# Reshaping an antibody against a single-stranded DNA-binding protein

The starting design was an antibody Fv modelled against the β-strands and loops of a single-stranded DNA-binding protein from Burkholderiales. All structures and binding effects here came from computation, not laboratory measurement.

Target: MIDALISGRLYGVAKRGTGKTGNTYTTAKVKVASGSGETLLCSVIAFDEKAQAALLALDDGDSVALSGSLTPKVYEDKNGATRPSLDLVAHAILTAYHVKHKRQAMTGGGDGN

Starting design: VH: QVQLQESGPGLVKPSETLSLTCTVSGFSVSGNDLHWVRQAPGKGLEWLGVIDDDEETFYNTPFTSRLTISVDTSKNQFSLKLSSVTAADTAVYYCARDDQIPLDHWGQGTLVTVSS VL: EIVLTQSPDFQSVTPKEKVTITCRASQSVFPILHWYQQKPDQSPKLLIKHASTLESGIPSRFSGSGSGTDFTLTINSLEAEDAATYYCQQSFSNLWTFGQGTKLEIK

Backbone model:
């Protein structure tokens, strides 16, 4: 098991589903910038109610940091370079910002502002 | 109403590049995840890859060196190019739209035969 | 890669029977598994999303269940029009995969 912290932006919107037993879950996609500047796609599922609510409160492009159990996958791109693909079971949403006003608020873009 | 339609040559020679276009209507290629799936005659479905709204691509592992998916926003189209084809690439090719999880709308498919 | 293995590969069935098709994943995909129907010379059609949610317009005789690695598609009273090939597909991973298919024919 790999426990990880991932920071990125929400791609699309998070969606809630209901399992057979009535338990809910939420899926999301998060784009993460690598150190090389490449964007990695992280496929996220959350079962924790607080994590679900935090994800569902976000809009497309919002900033998010998540902790969870990471399953990395590896495949080659068209140039023969190895490229990771990330699957995450999120246990917690650590930070979240509504980036919709990002360009208007970039000078002050800290937590709680 | 949402529609997708594949088009392109039905016959491609070995070692050449297979090139297909998907024309969409009822939605914009911008703001959607767009997929290619193929099916060899008498065989099952094989996911090839996706292009997302940021034009980022994810390709199935066997195709990473040969496959290019791209979008043309001005024509409301997206395309597939598969280089260095062999007879094993003979298949019906489908384009499809992602409803943020499953493929909810599919084109009707186009057969591409790789033959001398 | 997450491998999806369907069982059976082929089944000849009598109308009005209950039919069960299984899909086993090589690792957990949670409930992020979908079922498609493909009739001869047609495009696939989404039947069930997220293991158990029936897609709009799909008859209620179709149902799905499962989570983790073991999933089933059930047709409770088979009709002649249900003769088709059925595929499971997972989208939990960013690298999507299909099962090999299960062909149903009317006996």
């Amino acid at each position: 098991m790999i426990d990880a912290l991932i920071s990125g932006r929400l791609y699309g919107v998070a969606k809630r589903g209901t399992g057979k037993t009535g338990n809910t879950y939420t899926t999301a996609k998060v784009k993460v910038a690598s150190g090389s500047g490449e964007t990695l796609l992280c496929s996220v599922i959350a079962f924790d109610e607080k994590a679900q609510a935090a994800l569902l409160a976000l809009d497309d492009g919002d900033s998010v940091a998540l902790s969870g159990s990471l399953t990395p996958k590896v495949y080659e791109d068209k140039n023969g370079a190895t490229r990771p693909s990330l699957d995450l079971v999120a246990h917690a949403i650590l930070t979240a910002y509504h980036v919709k006003h990002k360009r208007q608020a970039m000078t002050g873009g800290g937590d709680g502002n | 109403q949402v529609q997708l339609q594949e088009s392109g040559p039905g016959l491609v020679k070995p070692s050449e590049t297979l090139s297909l276009t998907c024309t969409v209507s009822g939605f914009s290629v911008s703001g959607n995840d767009l997929h290619w799936v193929r099916q060899a005659p008498g065989k099952g479905l094989e996911w090839l890859g996706v292009i997302d709204d940021d034009e980022e691509t994810f390709y199935n592992t066997p195709f990473t060196s040969r496959l290019t998916i791209s979008v043309d926003t001005s024509k409301n189209q997206f395309s597939l190019k598969l280089s260095s084809v062999t007879a094993a690439d003979t298949a019906v090719y489908y384009c499809a739209r992602d409803d943020q999880i499953p493929l909810d709308h599919w084109g009707q498919g186009t057969l591409v035969t790789v033959s001398s | 890669e997450i491998v999806l293995t369907q069982s059976p590969d082929f089944q000849s069935v009598t109308p009005k029977e209950k039919v069960t098709i299984t899909c086993r994943a090589s690792q957990s995909v949670f409930p992020i598994l979908h079922w498609y129907q493909q009739k001869p010379d047609q495009s696939p059609k989404l039947l069930i999303k997220h293991a158990s949610t029936l897609e709009s317009g799909i008859p209620s005789r179709f149902s799905g269940s499962g989570s983790g690695t073991d999933f089933t598609l059930t047709i409770n009273s088979l009709e002649a029009e249900d003769a088709a090939t059925y595929y499971c597909q997972q989208s939990f991973s960013n690298l999507w995969t299909f099962g090999q298919g299960t062909k149903l024919e009317i006996k």

Numbering runs sequentially along each chain. Binder residues are labelled VH or VL; unlabelled residues belong to the target.

VH gripped Y11 and paired its aspartates with R9, K15, K29 and K31. VL covered a largely hydrophobic surface including Y25, I45, F47 and V89, and both chains met L41 and Y75. Each round modified the incumbent, the best design so far.

## Round 1

VH I101L, VL S52T and VL S93N changed residues that grazed, respectively, T27, T18 and the K73/D87 pair. The predicted verdict was an impaired binder, so the starting design stayed. No reliable pose emerged to explain why.

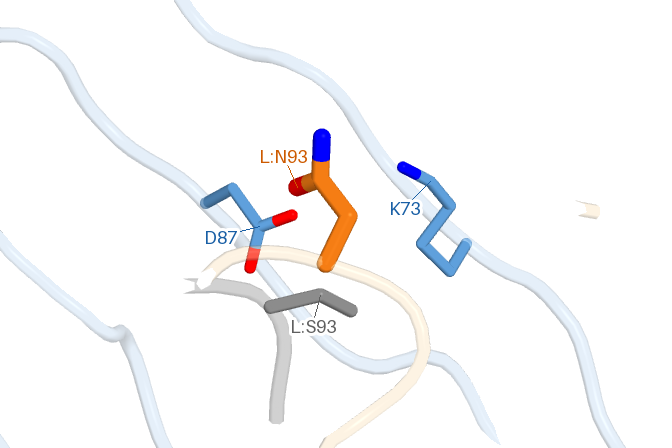
VL S93N is overlaid on the earlier pose near K73 and D87, with the old side chain gray, the new one orange and target residues blue. Each close-up shows one of several predicted models, with close polar atoms joined by dashes; a bond that most other predictions lack is treated as absent in the text.

## Round 2

VH E56R reversed a charge beside T39, and VH F58S removed a ring resting on L41 and Y75. The model flagged an affinity loss, and both were dropped. Placement was uncertain, but lost hydrophobic packing or repulsion from nearby basic residues could have contributed.

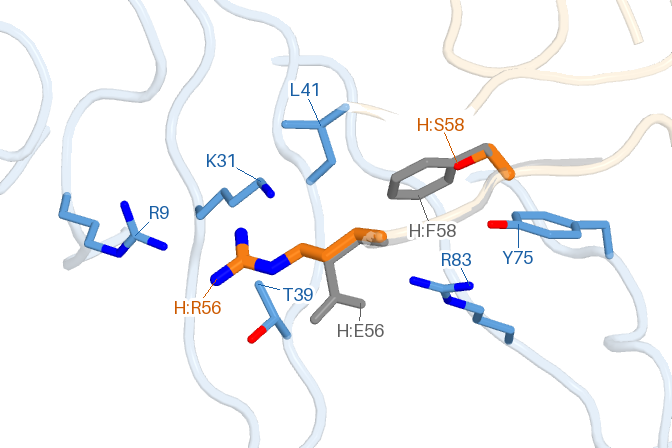
VH E56R and VH F58S are overlaid on the earlier pose near K31, T39, L41 and Y75.

## Round 3

VH D52W and VH D53I replaced aspartates touching Y11, the former also paired with K31, while VL F30V shrank the residue covering I45, F47 and V89. What they produced was weaker predicted binding, and the incumbent stood. Without a dependable pose, the cause remained open.

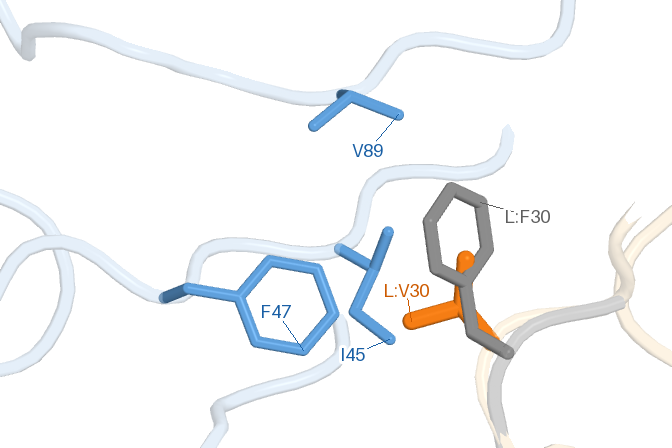
VL F30V is overlaid on the earlier pose near I45, F47 and V89.

## Round 4

VH E56N neutralized the acid against T39, and VL S52D added one where serine brushed T18. Carrying both, the binder was predicted to bind less well than the incumbent, which stayed. Its contacts were too uncertain to interpret.

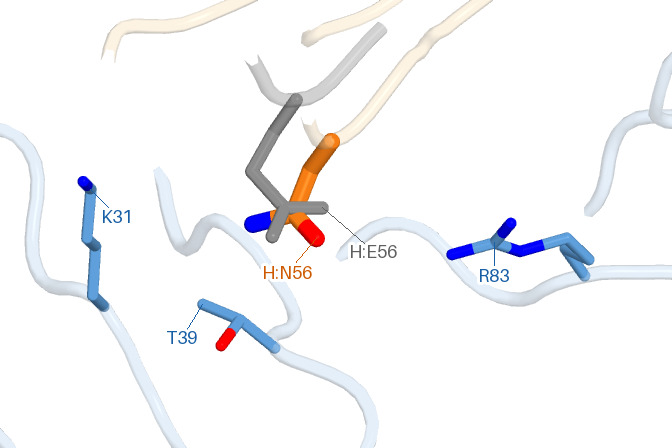
VH E56N is shown with K31, T39 and R83.

## Round 5

VH E56H, VH F58I and VH I101S altered contacts with T39, with L41 and Y75, and faintly with T27. They rendered the modelled binder less sticky and were discarded. No clear pose formed, though smaller side chains may have buried less hydrophobic surface.

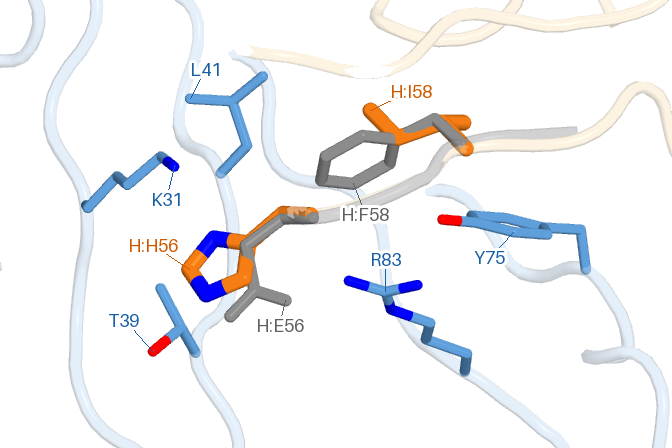
VH E56H and VH F58I are overlaid on the earlier pose near T39, L41 and Y75.

## Round 6

VH D33V removed an acid bonded to Y11 and K29, while VH D54E lengthened one bridging R9 and K31. The computed verdict was impaired binding, and neither was kept. The geometry was unresolved, but valine's inability to make polar side-chain bonds may have mattered.

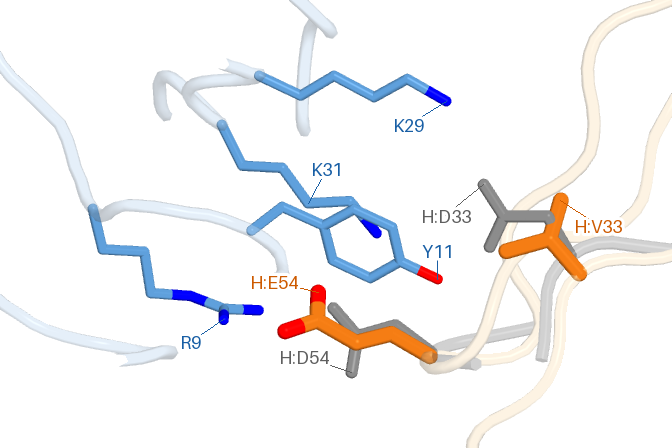
VH D33V and VH D54E are overlaid on the earlier pose near R9, Y11, K29 and K31.

## Round 7

VH D54E, at the R9/K31 contact, accompanied VL F92L, whose original ring lay against I45 and D87. The prediction flagged lower affinity, leaving the incumbent in place. The pose was doubtful; leucine perhaps covered this surface less fully.

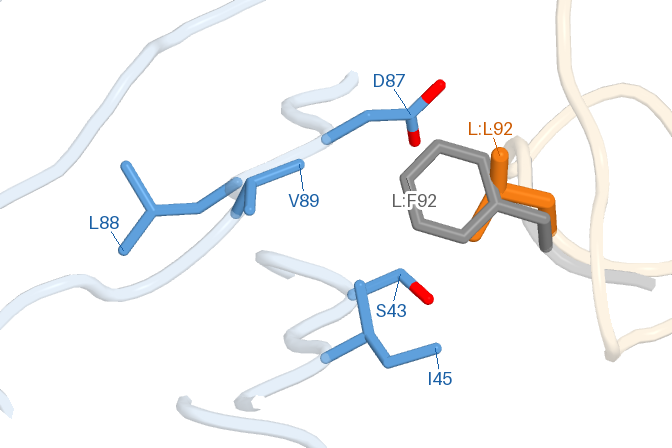
VL F92L is overlaid on the earlier pose near S43, I45 and D87.

## Round 8

VH D54N and VH E56S removed acids contacting R9/K31 and T39, and VL F30V removed the ring over I45, F47 and V89. The result was weaker computed binding, so none advanced. No trustworthy pose distinguished lost charge pairing from lost packing.

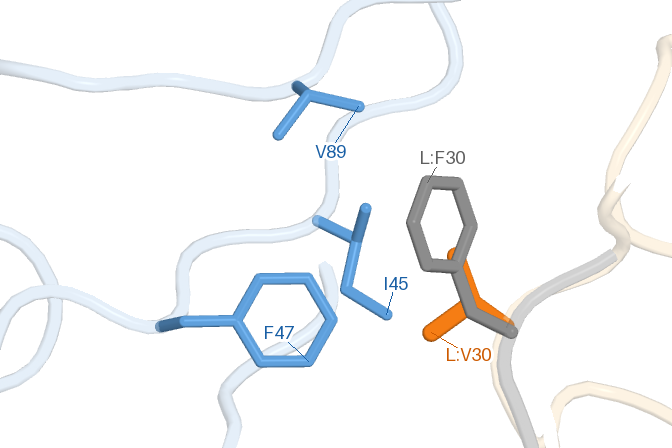
VL F30V is superimposed on the earlier pose beside I45, F47 and V89.

## Round 9

VH Q100W enlarged the residue against K15, and VL F30W the one against I45, F47 and V89. With both tryptophans, predicted binding fell below the incumbent's, and they were dropped. Crowding was plausible, although the model could not place this variant confidently.

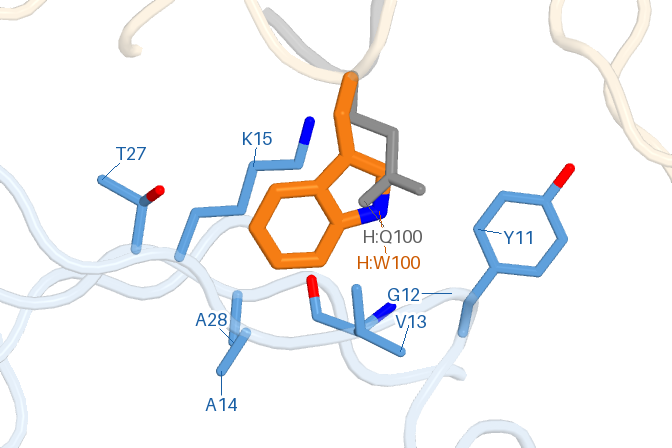
VH Q100W is overlaid on the earlier pose near Y11, V13, K15 and T27.

## Round 10

VL F30I altered the contact with I45, F47 and V89, and VL I32L that with Y25, T27 and I45. The pair made the modelled binder less sticky and was set aside. The pose was unsettled, but both replacements were hydrophobic, suggesting that shape mattered too.

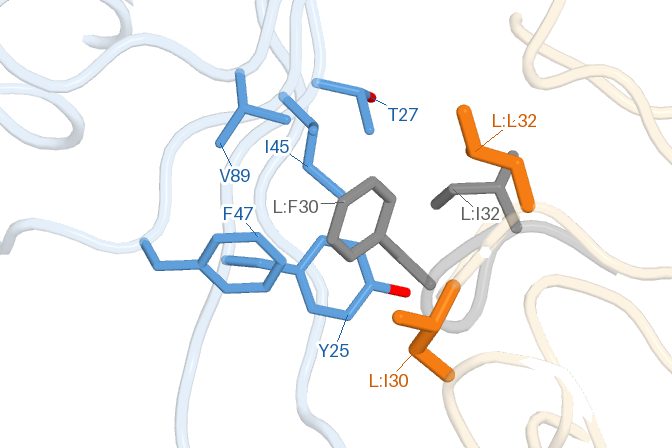
VL F30I and VL I32L are overlaid on the earlier pose near Y25, I45 and F47.

## Round 11

VH Y59A removed a ring skimming Y75, and VL N94S shortened a residue hydrogen-bonded to S85 and the L41 backbone. The predicted verdict was a poorer binder, and the incumbent remained. Serine may have lacked reach, though no firm pose showed this.

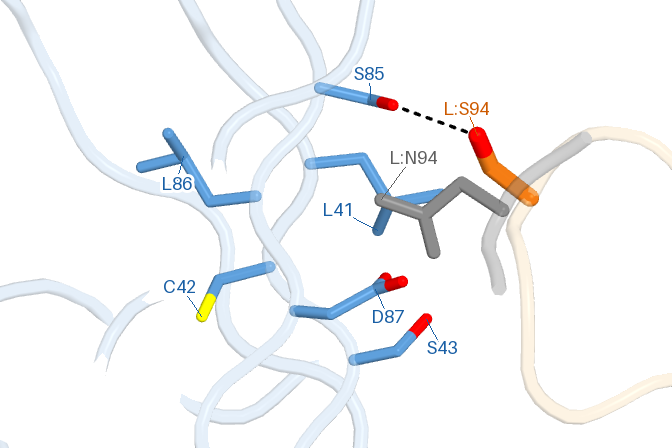
VL N94S is shown with L41, S43 and S85.

## Round 12

VH D52L replaced an acid touching Y11 and paired with K31, while VL N94L replaced the amide bonded to L41 and S85. The model flagged a large affinity gain, and this variant became the incumbent.

VH L52 rested on Y11, and VL L94 on L41 and S85. Elsewhere, VL F92 gained packing with S43 and V44, and VH Y59 with K78, while VH T57 lost its bond to R83 and VH D98 its bridge to K29. Burying leucines against hydrophobic neighbours probably outweighed the lost polar bonds, but neither substitution was tested alone.

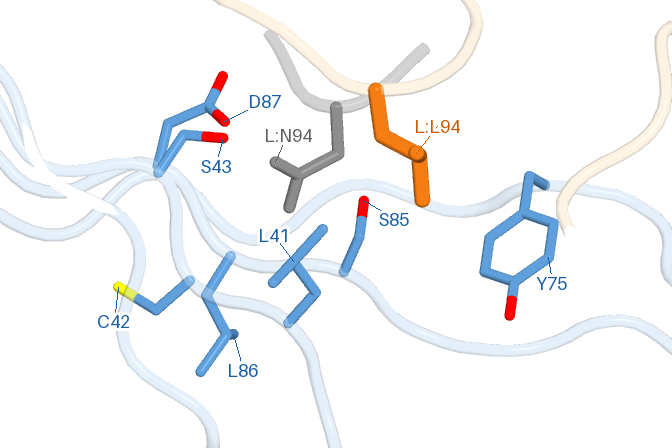
VL N94L is shown with L41, Y75 and S85.

## Round 13

VH E56D shortened an acid now paired with K31, VL I32L reshaped the contact with Y25, T27 and I45, and VL S52D replaced a serine grazing T18, G19 and K20. What they produced was essentially unaltered predicted binding, so none was adopted.

VH D56 bridged K31 and R83, and VL D52 bonded to the K20 backbone, but VL L32 kept only T27. Round 12's added packing at S43, V44 and K78 also disappeared. Gains and losses may have cancelled.

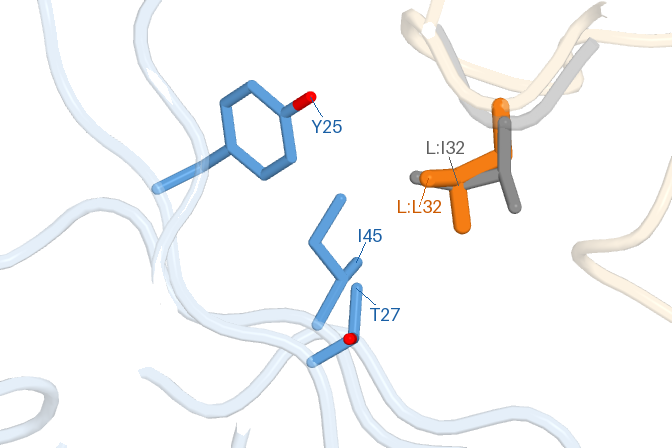
VL I32L is shown with Y25, T27 and I45.

## Round 14

VH D54S removed an acid paired with K31, VL F92L a ring spanning S43, V44, I45 and D87, and VL S93A a hydroxyl bonded to K73 and D87. Carrying these, the binder was predicted to bind far worse than the incumbent, which stayed. No credible pose remained, perhaps because several anchors were disturbed together.

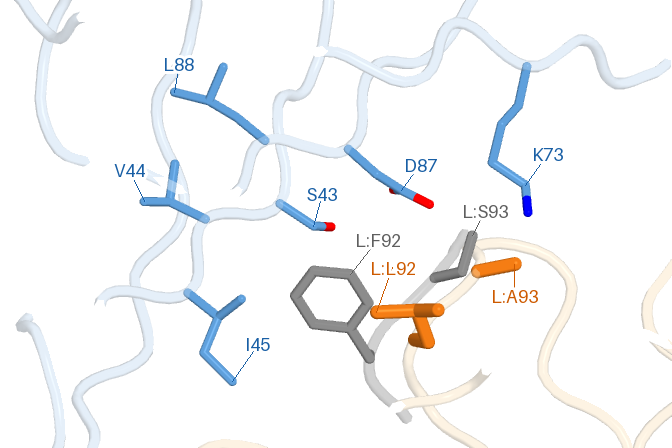
VL F92L and VL S93A are overlaid on the earlier pose near S43, I45, K73 and D87.

## Round 15

VH D53S changed a residue against Y11, VH F58H one against L41 and Y75, and VL W96P one without steady target contact. They left the modelled binder less sticky and were rejected.

VH S53 traded packing on Y11 for an added hydrogen bond, and VH H58 lost L41. Reduced packing may have been responsible, or VL P96, still off the target, may have strained its loop.

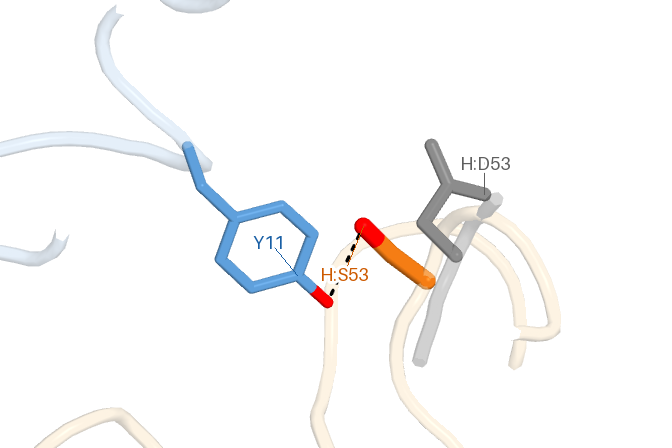
VH D53S is shown with Y11.

## Round 16

VH D53T altered a contact with Y11, VH Q100D one with K15, and VL S52D the light touch on T18, G19 and K20. The predicted verdict was an improved binder, and all three entered the incumbent.

VH T53 added a hydrogen bond to Y11 while keeping the packing that serine had lost, plausibly through its methyl group. VH D100 lay against K15 without a salt bridge. VL D52 nestled against G19 and K20 and bonded to the K20 backbone. Acids may have suited these lysine-bearing surfaces, though individual contributions were not isolated.

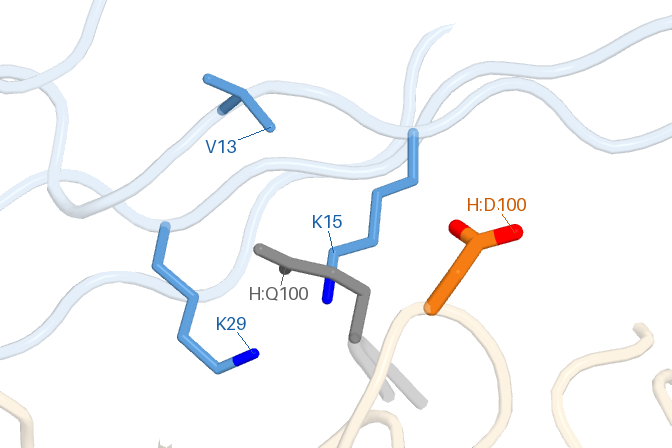
VH Q100D is shown with V13, K15 and K29.

## Round 17

VH F58Y added a hydroxyl to the ring on L41 and Y75, and VL F30Y to that on I45, F47 and V89. VL I32L moved a branch beside Y25, T27 and I45. The model flagged a large affinity loss, and the incumbent held.

Both tyrosines retained their partners, but VL L32 lost Y25 and I45, and VL F92 lost V44. Those same losses had occurred in round 13, so contacts alone did not explain the drop. Burying hydroxyls may have been costly.

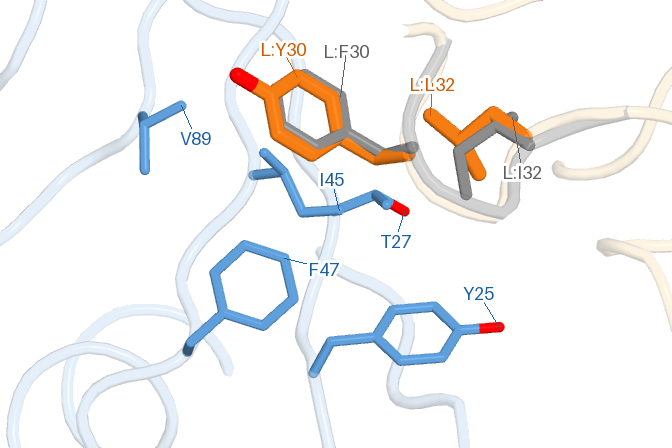
VL F30Y and VL I32L are shown with Y25, T27, I45, F47 and V89.

## The final design and what the target wants

The best design came from round 16. It carried VH D52L, VH D53T, VH Q100D, VL S52D and VL N94L, had a confidently modelled interface, and was predicted to bind far better than the start.

Final design: VH: QVQLQESGPGLVKPSETLSLTCTVSGFSVSGNDLHWVRQAPGKGLEWLGVILTDEETFYNTPFTSRLTISVDTSKNQFSLKLSSVTAADTAVYYCARDDDIPLDHWGQGTLVTVSS VL: EIVLTQSPDFQSVTPKEKVTITCRASQSVFPILHWYQQKPDQSPKLLIKHADTLESGIPSRFSGSGSGTDFTLTINSLEAEDAATYYCQQSFSLLWTFGQGTKLEIK

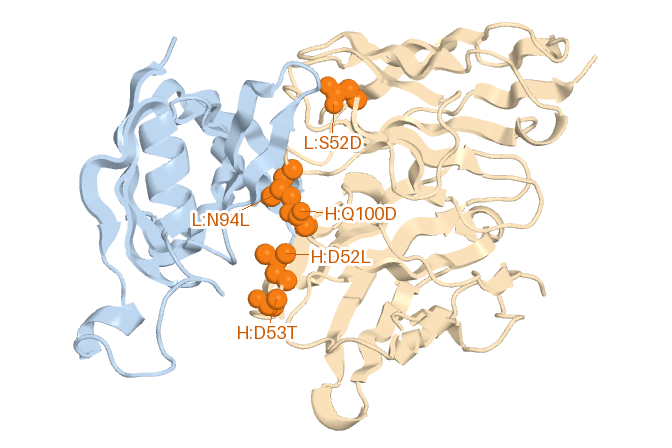
The final complex shows the target in pale blue, the binder in pale orange and the substituted side chains as orange spheres.

The predictions favored closely fitted hydrophobic side chains: leucine at VH 52 against Y11 and at VL 94 against L41, phenylalanine at VH 58 across L41 and Y75, and VL F30, VL I32 and VL F92 around I45.

Around these, they favored polar partners: VH D33 and VH T53 for Y11, VL S93 for K73 and D87, and acids beside lysines, with VH D54 and VH E56 at K31, VH D100 at K15 and VL D52 at K20.

They argued against replacing the three phenylalanines, even with the other aromatics tried, and against removing the acids facing K31. Because substitutions always came in groups, each single-position preference remains an inference.